# Mutating a Minibinder Against a YebG Family Protein

The target was a bacterial YebG family protein.

Target sequence: MAVITKYVVVRNGVELDKEFLVKKEAEAYDKMLDAAENLAAFIKDRDLDIELEDSTVDAISVFLAKNGPEVVRILKGLKPMEAPAKKPQAKNGETQEVAVKKKAPAAKTGPKGK

Starting binder sequence: SMYERAARFLLAAHEEIKAMGNPEMARMARAFLLVIYDILARGFRDSDEREARRQRRRLERLMSQ

Modelled complex:
Amino acid sequence: MAVITKYVVVRNGVELDKEFLVKKEAEAYDKMLDAAENLAAFIKDRDLDIELEDSTVDAISVFLAKNGPEVVRILKGLKPMEAPAKKPQAKNGETQEVAVKKKAPAAKTGPKGK
Amino acid sequence: SMYERAARFLLAAHEEIKAMGNPEMARMARAFLLVIYDILARGFRDSDEREARRQRRRLERLMSQ
């Protein structure tokens, strides 16, 4: 007689229909959905020459997030952004990884090697 | 080629969206995915206009089925 444990992802108080036997798979699915929401918001904020319904954008965003590694591989085939005559400050220097990993329950293992 | 890799990826996206059963969503996705292909094709380092056009025609044809 065996006991089976199943994990479900809950988002916004709602349980999704998909069930997982391994907790890490459920967590990965949840992170994928986070990425999909970010992609959908990004796409909806762009001025595209195409009118897209939100549900279509959401479906595309989920597909892209599920296939992130392949998306990255395709993007790596592009030319660098126009080679700047000067150092590309592409950003505004605010990608500060604020080390606010605030959730650190003291995970003791300092990231140090063994 | 990167053109073929991108086209194959975008076709897979279209097929998954089409499988959701909403024809209007599939038509909109097709238009969007072709725009994405054109942007990617202009940006690949190994420029090959003939291959880019060949793969675009194939992608467009397959998404129309």
């Amino acid at each position: 007689m065996a006991v089976i444990t199943k994990y479900v992802v809950v988002r916004n108080g709602v349980e999704l229909d998909k069930e997982f036997l391994v907790k890490k798979e459920a967590e990965a699915y949840d992170k994928m959905l986070d990425a999909a929401e970010n992609l959908a918001a990004f796409i909806k904020d762009r001025d595209l020459d195409i009118e897209l319904e939100d549900s279509t954008v959401d479906a595309i965003s989920v597909f892209l997030a599920k296939n992130g590694p392949e998306v990255v591989r395709i993007l790596k085939g592009l030319k660098p952004m126009e080679a700047p005559a000067k150092k590309p400050q592409a950003k505004n220097g605010e990608t500060q990884e604020v080390a606010v990993k605030k959730k650190a329950p003291a995970a003791k293992t300092g990231p140090k090697g063994k | 080629s990167m053109y073929e890799r991108a086209a194959r990826f975008l076709l897979a996206a279209h097929e998954e969206i089409k499988a959701m059963g909403n024809p209007e969503m599939a038509r909109m996705a097709r238009a969007f995915l072709l725009v994405i292909y054109d942007i990617l094709a202009r940006g690949f380092r190994d420029s090959d206009e003939r291959e880019a056009r060949r793969q675009r025609r194939r992608l467009e044809r397959l998404m129309s089925q």

All structures and binding effects were computed rather than measured, and they may be mistaken.

## 1. Arg45→Phe

The binder's loop residue Arg45 hydrogen-bonded to the backbone of target Lys76, Gly77 and Leu78 and lay against Lys79. The binder with Arg45→Phe was predicted to underperform the running best, here the starting design. No reliable complex emerged. A rigid aromatic ring probably suited this backbone edge less than a flexible, polar side chain.

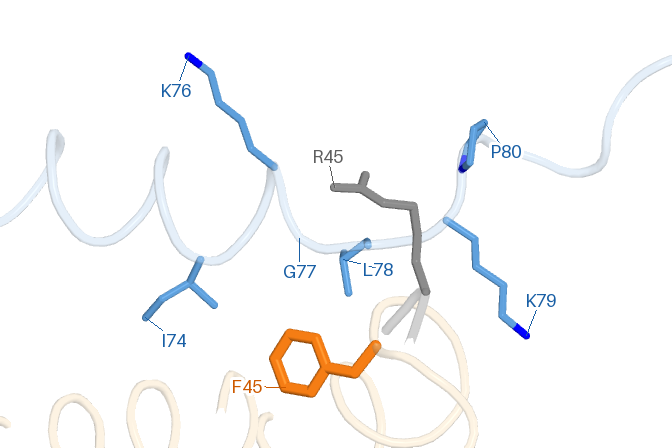
Arg45→Phe overlaid on the earlier pose near target Lys76 to Lys79, with the old side chain gray, the new one orange and target residues blue. Only one of the repeated predictions is pictured each time, with dashes for its possible hydrogen bonds; the text follows the consensus of the predictions, so the two can differ.

## 2. Leu40→Phe and Phe44→Leu

Binder Leu40 and Phe44 both touched target Ile74 and Leu78, and Phe44 also met Gly77. Predicted affinity after Leu40→Phe and Phe44→Leu stood below that of the running best. The mutant's placement was uncertain. The exchange preserved hydrophobicity, so shape probably mattered, though neither mutation could be blamed alone.

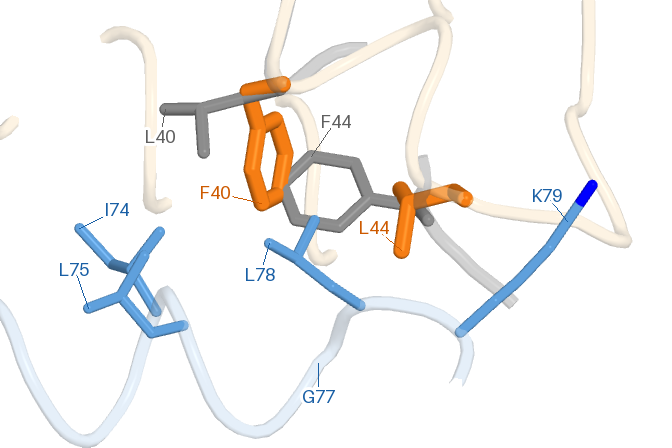
Leu40→Phe and Phe44→Leu overlaid on the earlier pose beside target Ile74 and Leu78.

## 3. Arg45→Pro

Binder Arg45 used its own backbone to bond with that of target Gly77. If Arg45→Pro were made, binding would be expected to suffer. The model settled on no clear arrangement. Proline lacks an amide hydrogen and restricts the chain, either of which may have disturbed the backbone pairing.

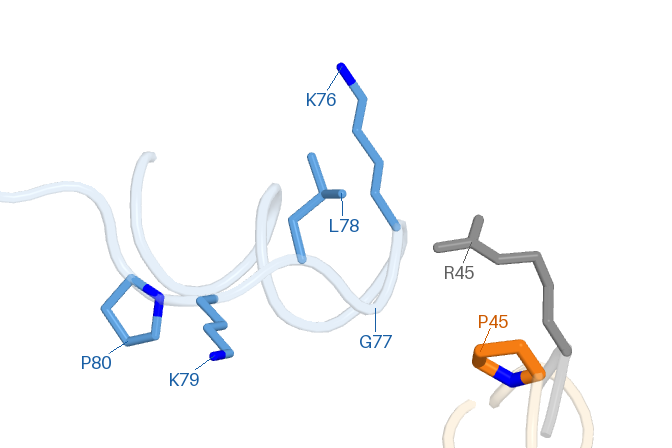
Arg45→Pro beside target Gly77, Leu78 and Lys79.

## 4. Glu24→Arg and Met25→Gln

In the binder's second helix, Glu24 sat near the like-charged target Glu53, while Met25 touched target Ser55 and Thr56. The binder with Glu24→Arg and Met25→Gln was predicted to outbind the running best by a wide margin, and replaced it.

Arg24 made no steady contact. Gln25 lay against target Leu52 and Glu53 and hydrogen-bonded to Thr56 and the Glu53 backbone, while binder Met28 lost touch with those last two residues. Relief of charge repulsion and the new hydrogen bonds were both plausible causes, but their shares could not be separated.

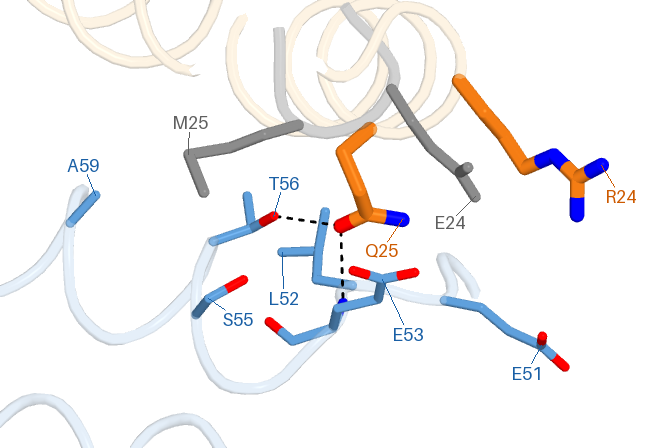
Glu24→Arg and Met25→Gln near target Leu52, Glu53, Ser55 and Thr56.

## 5. Ala12→Leu and Leu40→Ile

Ala12, in the binder's first helix, rested on target Phe63, and binder Leu40 on target Ile74 and Leu78. Computed affinity after Ala12→Leu and Leu40→Ile stood far below that of the running best. The new contacts could not be assigned. Leucine may have crowded Phe63, or the β-branched isoleucine may have fitted its helical site poorly.

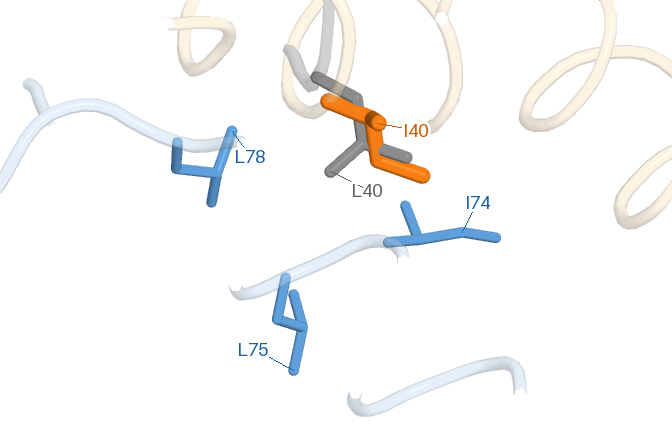
Leu40→Ile overlaid on the earlier pose beside target Ile74, Leu75 and Leu78.

## 6. Gln25→Ala and Phe44→Asp

Binder Gln25 hydrogen-bonded to target Glu53 and Thr56, and binder Phe44 covered target Ile74, Gly77 and Leu78. If Gln25→Ala and Phe44→Asp were made, binding would be expected to weaken greatly. No dependable structure resulted. One mutation removed a hydrogen-bonding amide and the other put charge at a hydrophobic patch, so either could have been responsible.

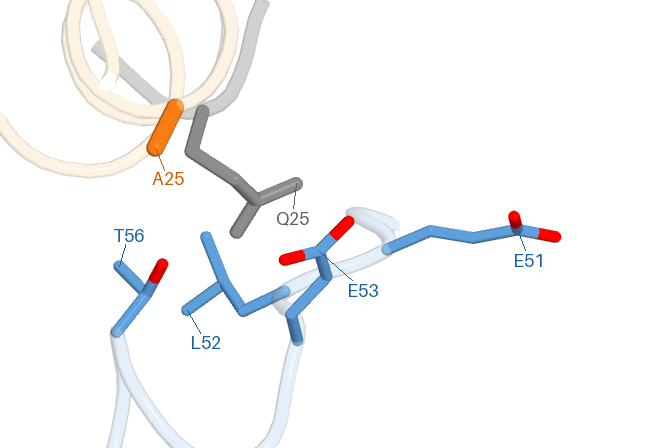
Gln25→Ala overlaid on the earlier pose near target Leu52, Glu53 and Thr56.

## 7. Ala12→Gly

Binder Ala12 offered only a methyl group to target Phe63. The binder with Ala12→Gly was predicted to fall far short of the running best. Glycine scarcely reached the ring, and binder Ile17 lost contact with target Ala59. The loss probably reflected both the missing methyl and glycine's tendency to loosen helices.

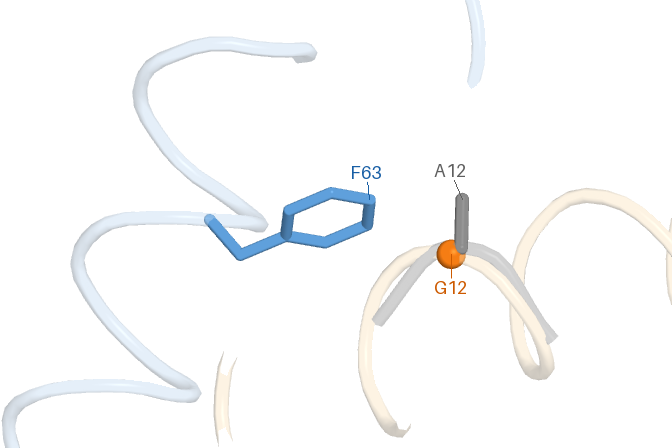
Ala12→Gly beside target Phe63.

## 8. Phe32→Val

Phe32, in the binder's second helix, nestled among target Ile50, Leu52 and Ile60. Modelled affinity after Phe32→Val stood far below that of the running best. The mutant could not be placed reliably. Valine, although hydrophobic, was probably too short to fill the space occupied by the ring.

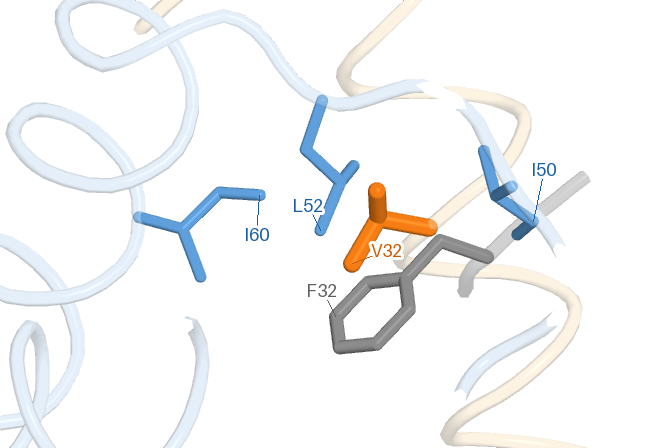
Phe32→Val among target Ile50, Leu52 and Ile60.

## 9. Arg5→Trp

Arg5, in the binder's first helix, formed a salt bridge with target Glu70 and lay against Ile74 and the like-charged Arg73. If Arg5→Trp were made, binding would be severely compromised, according to the prediction. The binding geometry was unresolved. Losing the salt bridge and adding a bulky ring probably outweighed any relief of repulsion.

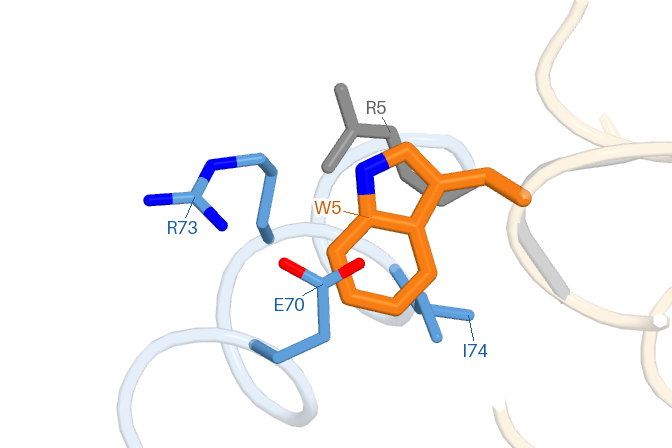
Arg5→Trp overlaid on the earlier pose near target Glu70, Arg73 and Ile74.

## 10. Met28→Gln

Met28, in the binder's second helix, now touched only target Ile50. The binder with Met28→Gln was predicted to outbind the running best, and the mutation was carried forward.

Gln28 lay along target Glu51, Leu52 and Glu53 and hydrogen-bonded to Thr56 and the Glu53 backbone. Binder Gln25 gave up those same bonds and took one to the backbone of target Ser55, while binder Arg24 gained a salt bridge with target Glu53. Glutamine resembles methionine in length, but its amide both donates and accepts hydrogen bonds, which probably allowed this wider polar network.

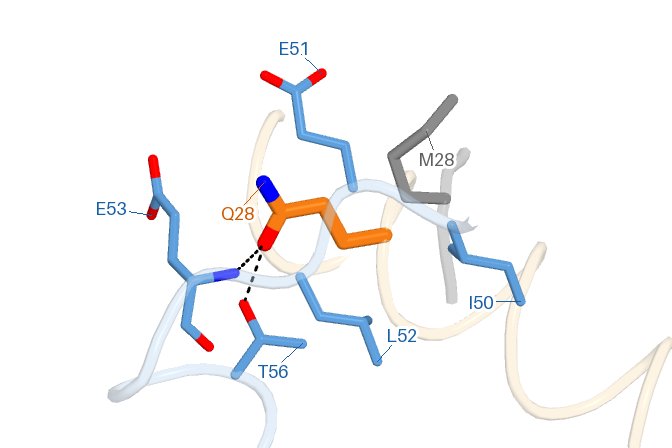
Met28→Gln beside target Ile50 to Glu53 and Thr56.

## 11. Ile39→Glu

Ile39, in the binder's second helix, had no lasting contact with the target. Predicted affinity after Ile39→Glu stood about level with that of the running best, and the mutation was not kept. Glu39 reached target Lys91, but binder Arg24 lost a salt bridge to target Glu51, and binder Arg45 its packing against target Gly77. These changes may have been minor or offset one another.

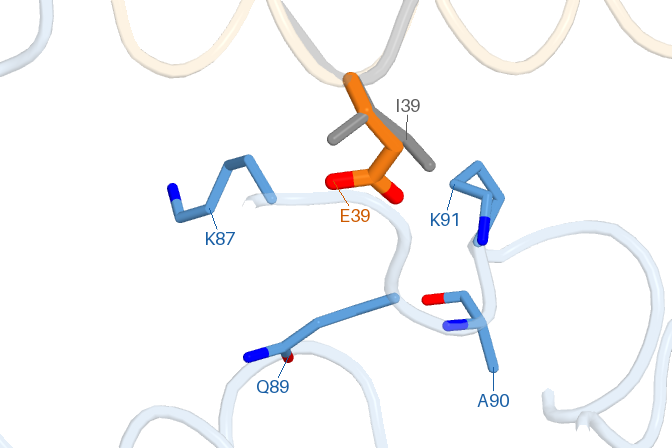
Ile39→Glu near target Gln89 to Lys91, with the earlier binder overlaid on the new pose.

## 12. Val35→Tyr

Binder Val35, one helical turn from Phe32, touched target Ile50. If Val35→Tyr were made, binding would be expected to improve, and this mutant became the running best. Tyr35 retained the contact and also reached target Leu48. The larger ring probably buried more of this hydrophobic loop.

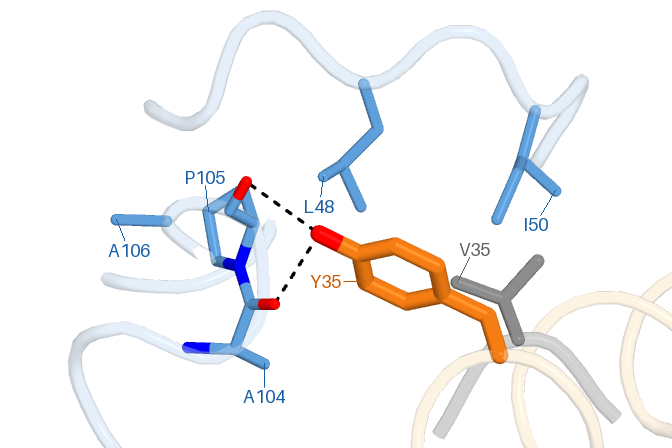
Val35→Tyr beside target Leu48 and Ile50.

## 13. Phe9→Arg

Phe9, in the binder's first helix, was surrounded by target Phe63, Leu64, Asn67, Glu70, Val71 and Ile74. The binder with Phe9→Arg was predicted to underperform the running best heavily. No trustworthy complex was obtained. Burying a charge in this largely nonpolar pocket was probably costly, even with Glu70 nearby.

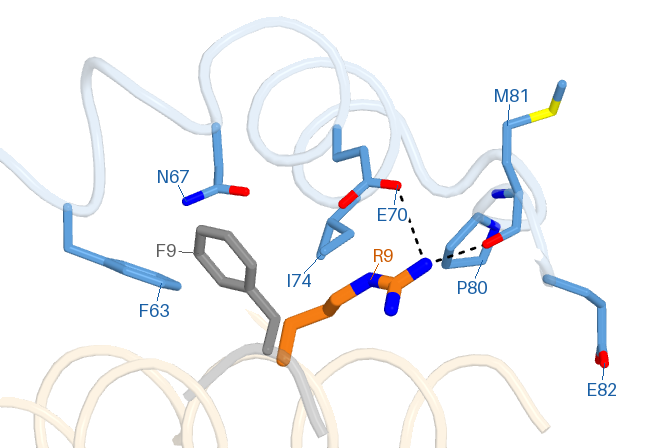
Phe9→Arg near target Phe63, Asn67, Glu70 and Ile74.

## 14. Phe9→Lys

Binder Phe9 presented a flat ring to the pocket lined by target Phe63, Leu64 and Val71. Computed affinity after Phe9→Lys stood far below that of the running best. The contacts again remained uncertain. Like arginine, lysine is charged and flexible, suggesting that the pocket favored nonpolar bulk.

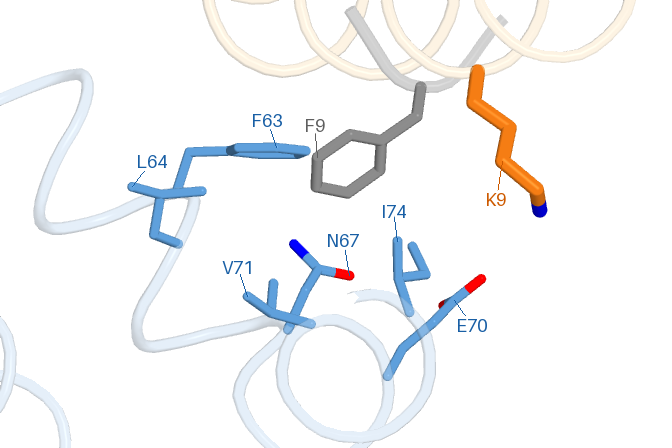
Phe9→Lys among target Phe63, Leu64, Val71 and Ile74.

## 15. Ala29→Lys

Ala29, in the binder's second helix, only grazed target Thr56 and Ile60. If Ala29→Lys were made, binding would be expected to weaken. Lys29 pressed against Thr56, and binder Gln25 and Gln28 gained contacts with target Glu53 and Glu51, respectively. However, Glu53 lost its salt bridge to binder Arg24 and its hydrogen bond to Gln28, and binder Met20 left target Ala59. The long side chain apparently unsettled its neighbors.

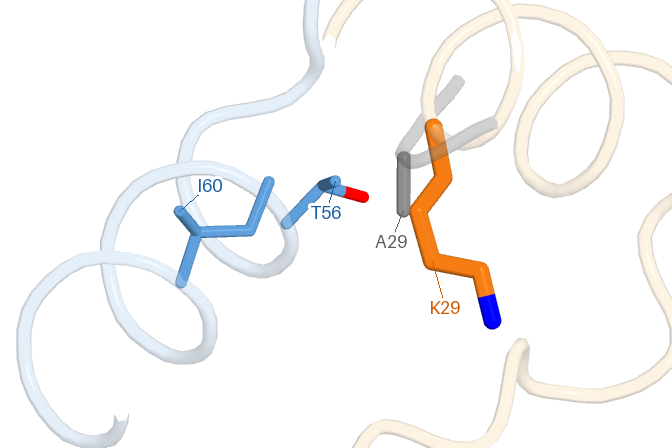
Ala29→Lys beside target Thr56 and Ile60.

## 16. Arg42→Thr

Arg42, near the end of the binder's second helix, brushed target Lys79. The binder with Arg42→Thr was predicted to roughly match the running best, which was retained. Thr42 had no consistent target partner, suggesting that this side chain contributed little.

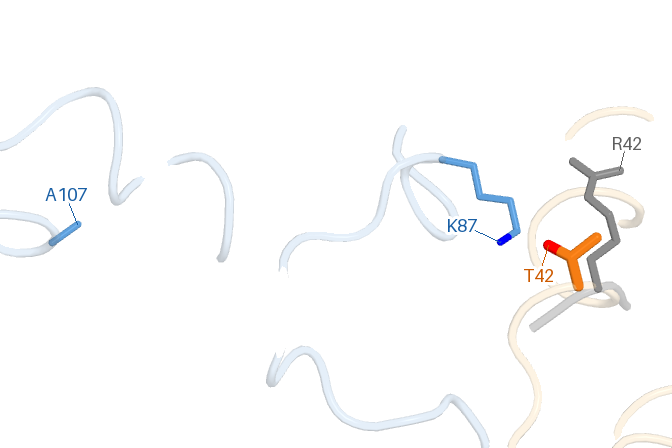
Arg42→Thr with target Lys87 and Ala107.

## 17. Ala6→Tyr

Ala6, in the binder's first helix, lightly touched target Ile74. Modelled affinity after Ala6→Tyr stood far below that of the running best. Tyr6 lay against Ile74 and hydrogen-bonded to its backbone, but binder Met2 and Arg5 lost that residue, and binder Phe44 lost target Gly77. The ring probably acted as a wedge, costing more than its own contacts supplied.

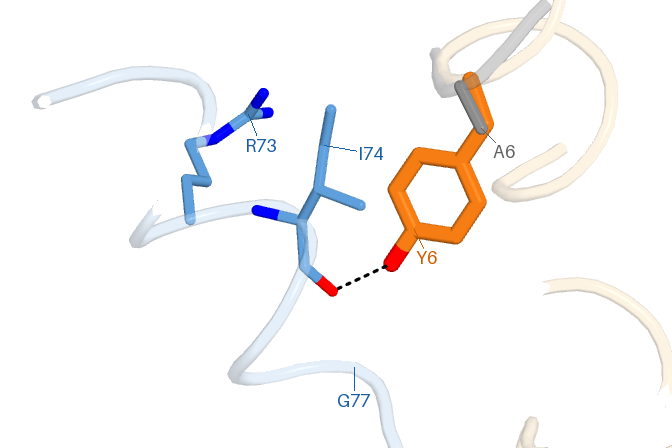
Ala6→Tyr beside target Arg73, Ile74 and Gly77.

## 18. Arg45→Glu

Binder Arg45 now hydrogen-bonded to the backbone of target Gly77 and Leu78 and leaned on Leu78 and Lys79. If Arg45→Glu were made, predicted binding would be essentially untouched, so arginine stayed. Glu45 lost the Leu78 contacts but kept the backbone bond to Gly77 and the packing against Lys79. Positive charge therefore seemed dispensable here.

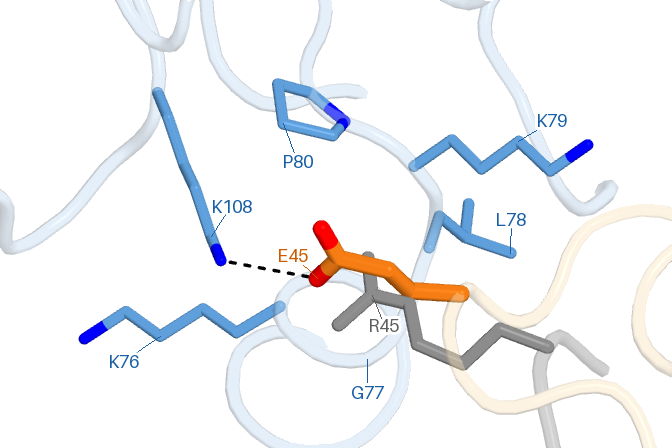
Arg45→Glu beside target Gly77, Leu78 and Lys79.

## The best design and what the target favored

The best design carried Glu24→Arg, Met25→Gln, Met28→Gln and Val35→Tyr. Its interface was modelled with confidence, and its predicted binding far exceeded that of the starting design.

Final binder sequence: SMYERAARFLLAAHEEIKAMGNPRQARQARAFLLYIYDILARGFRDSDEREARRQRRRLERLMSQ

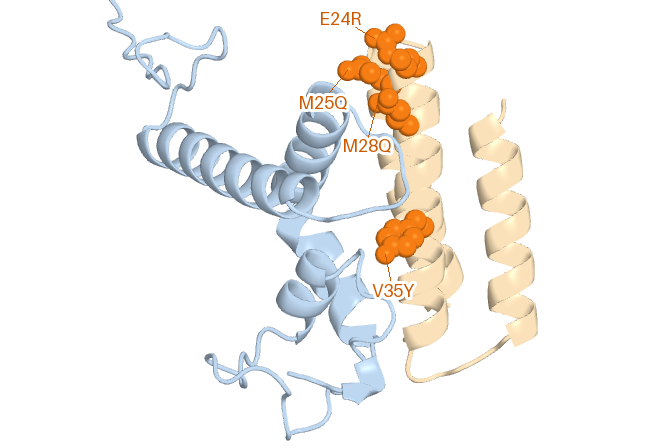
The final complex, with the target pale blue, the binder pale orange and side chains that differ from the start as orange spheres.

The predictions favored large, well-fitted hydrophobic side chains at the heart of the interface: binder Phe9 in the pocket around target Phe63 and Val71, binder Phe32 and Tyr35 along the target loop from Leu48 to Leu52, and binder Leu40 and Phe44 over target Ile74 and Leu78. Around target Glu53, Ser55 and Thr56, they favored polar partners, with glutamine at binder position 28 and the Arg24 and Gln25 pair. Binder Arg5 suited target Glu70, while binder position 45 accepted a flexible side chain of either charge but fared worse with phenylalanine or proline.

The predictions also favored alanine at binder positions 6, 12 and 29. They argued against bulk at 6 or 29, glycine at 12, tryptophan at 5, positive charge at 9 and a small side chain at 32.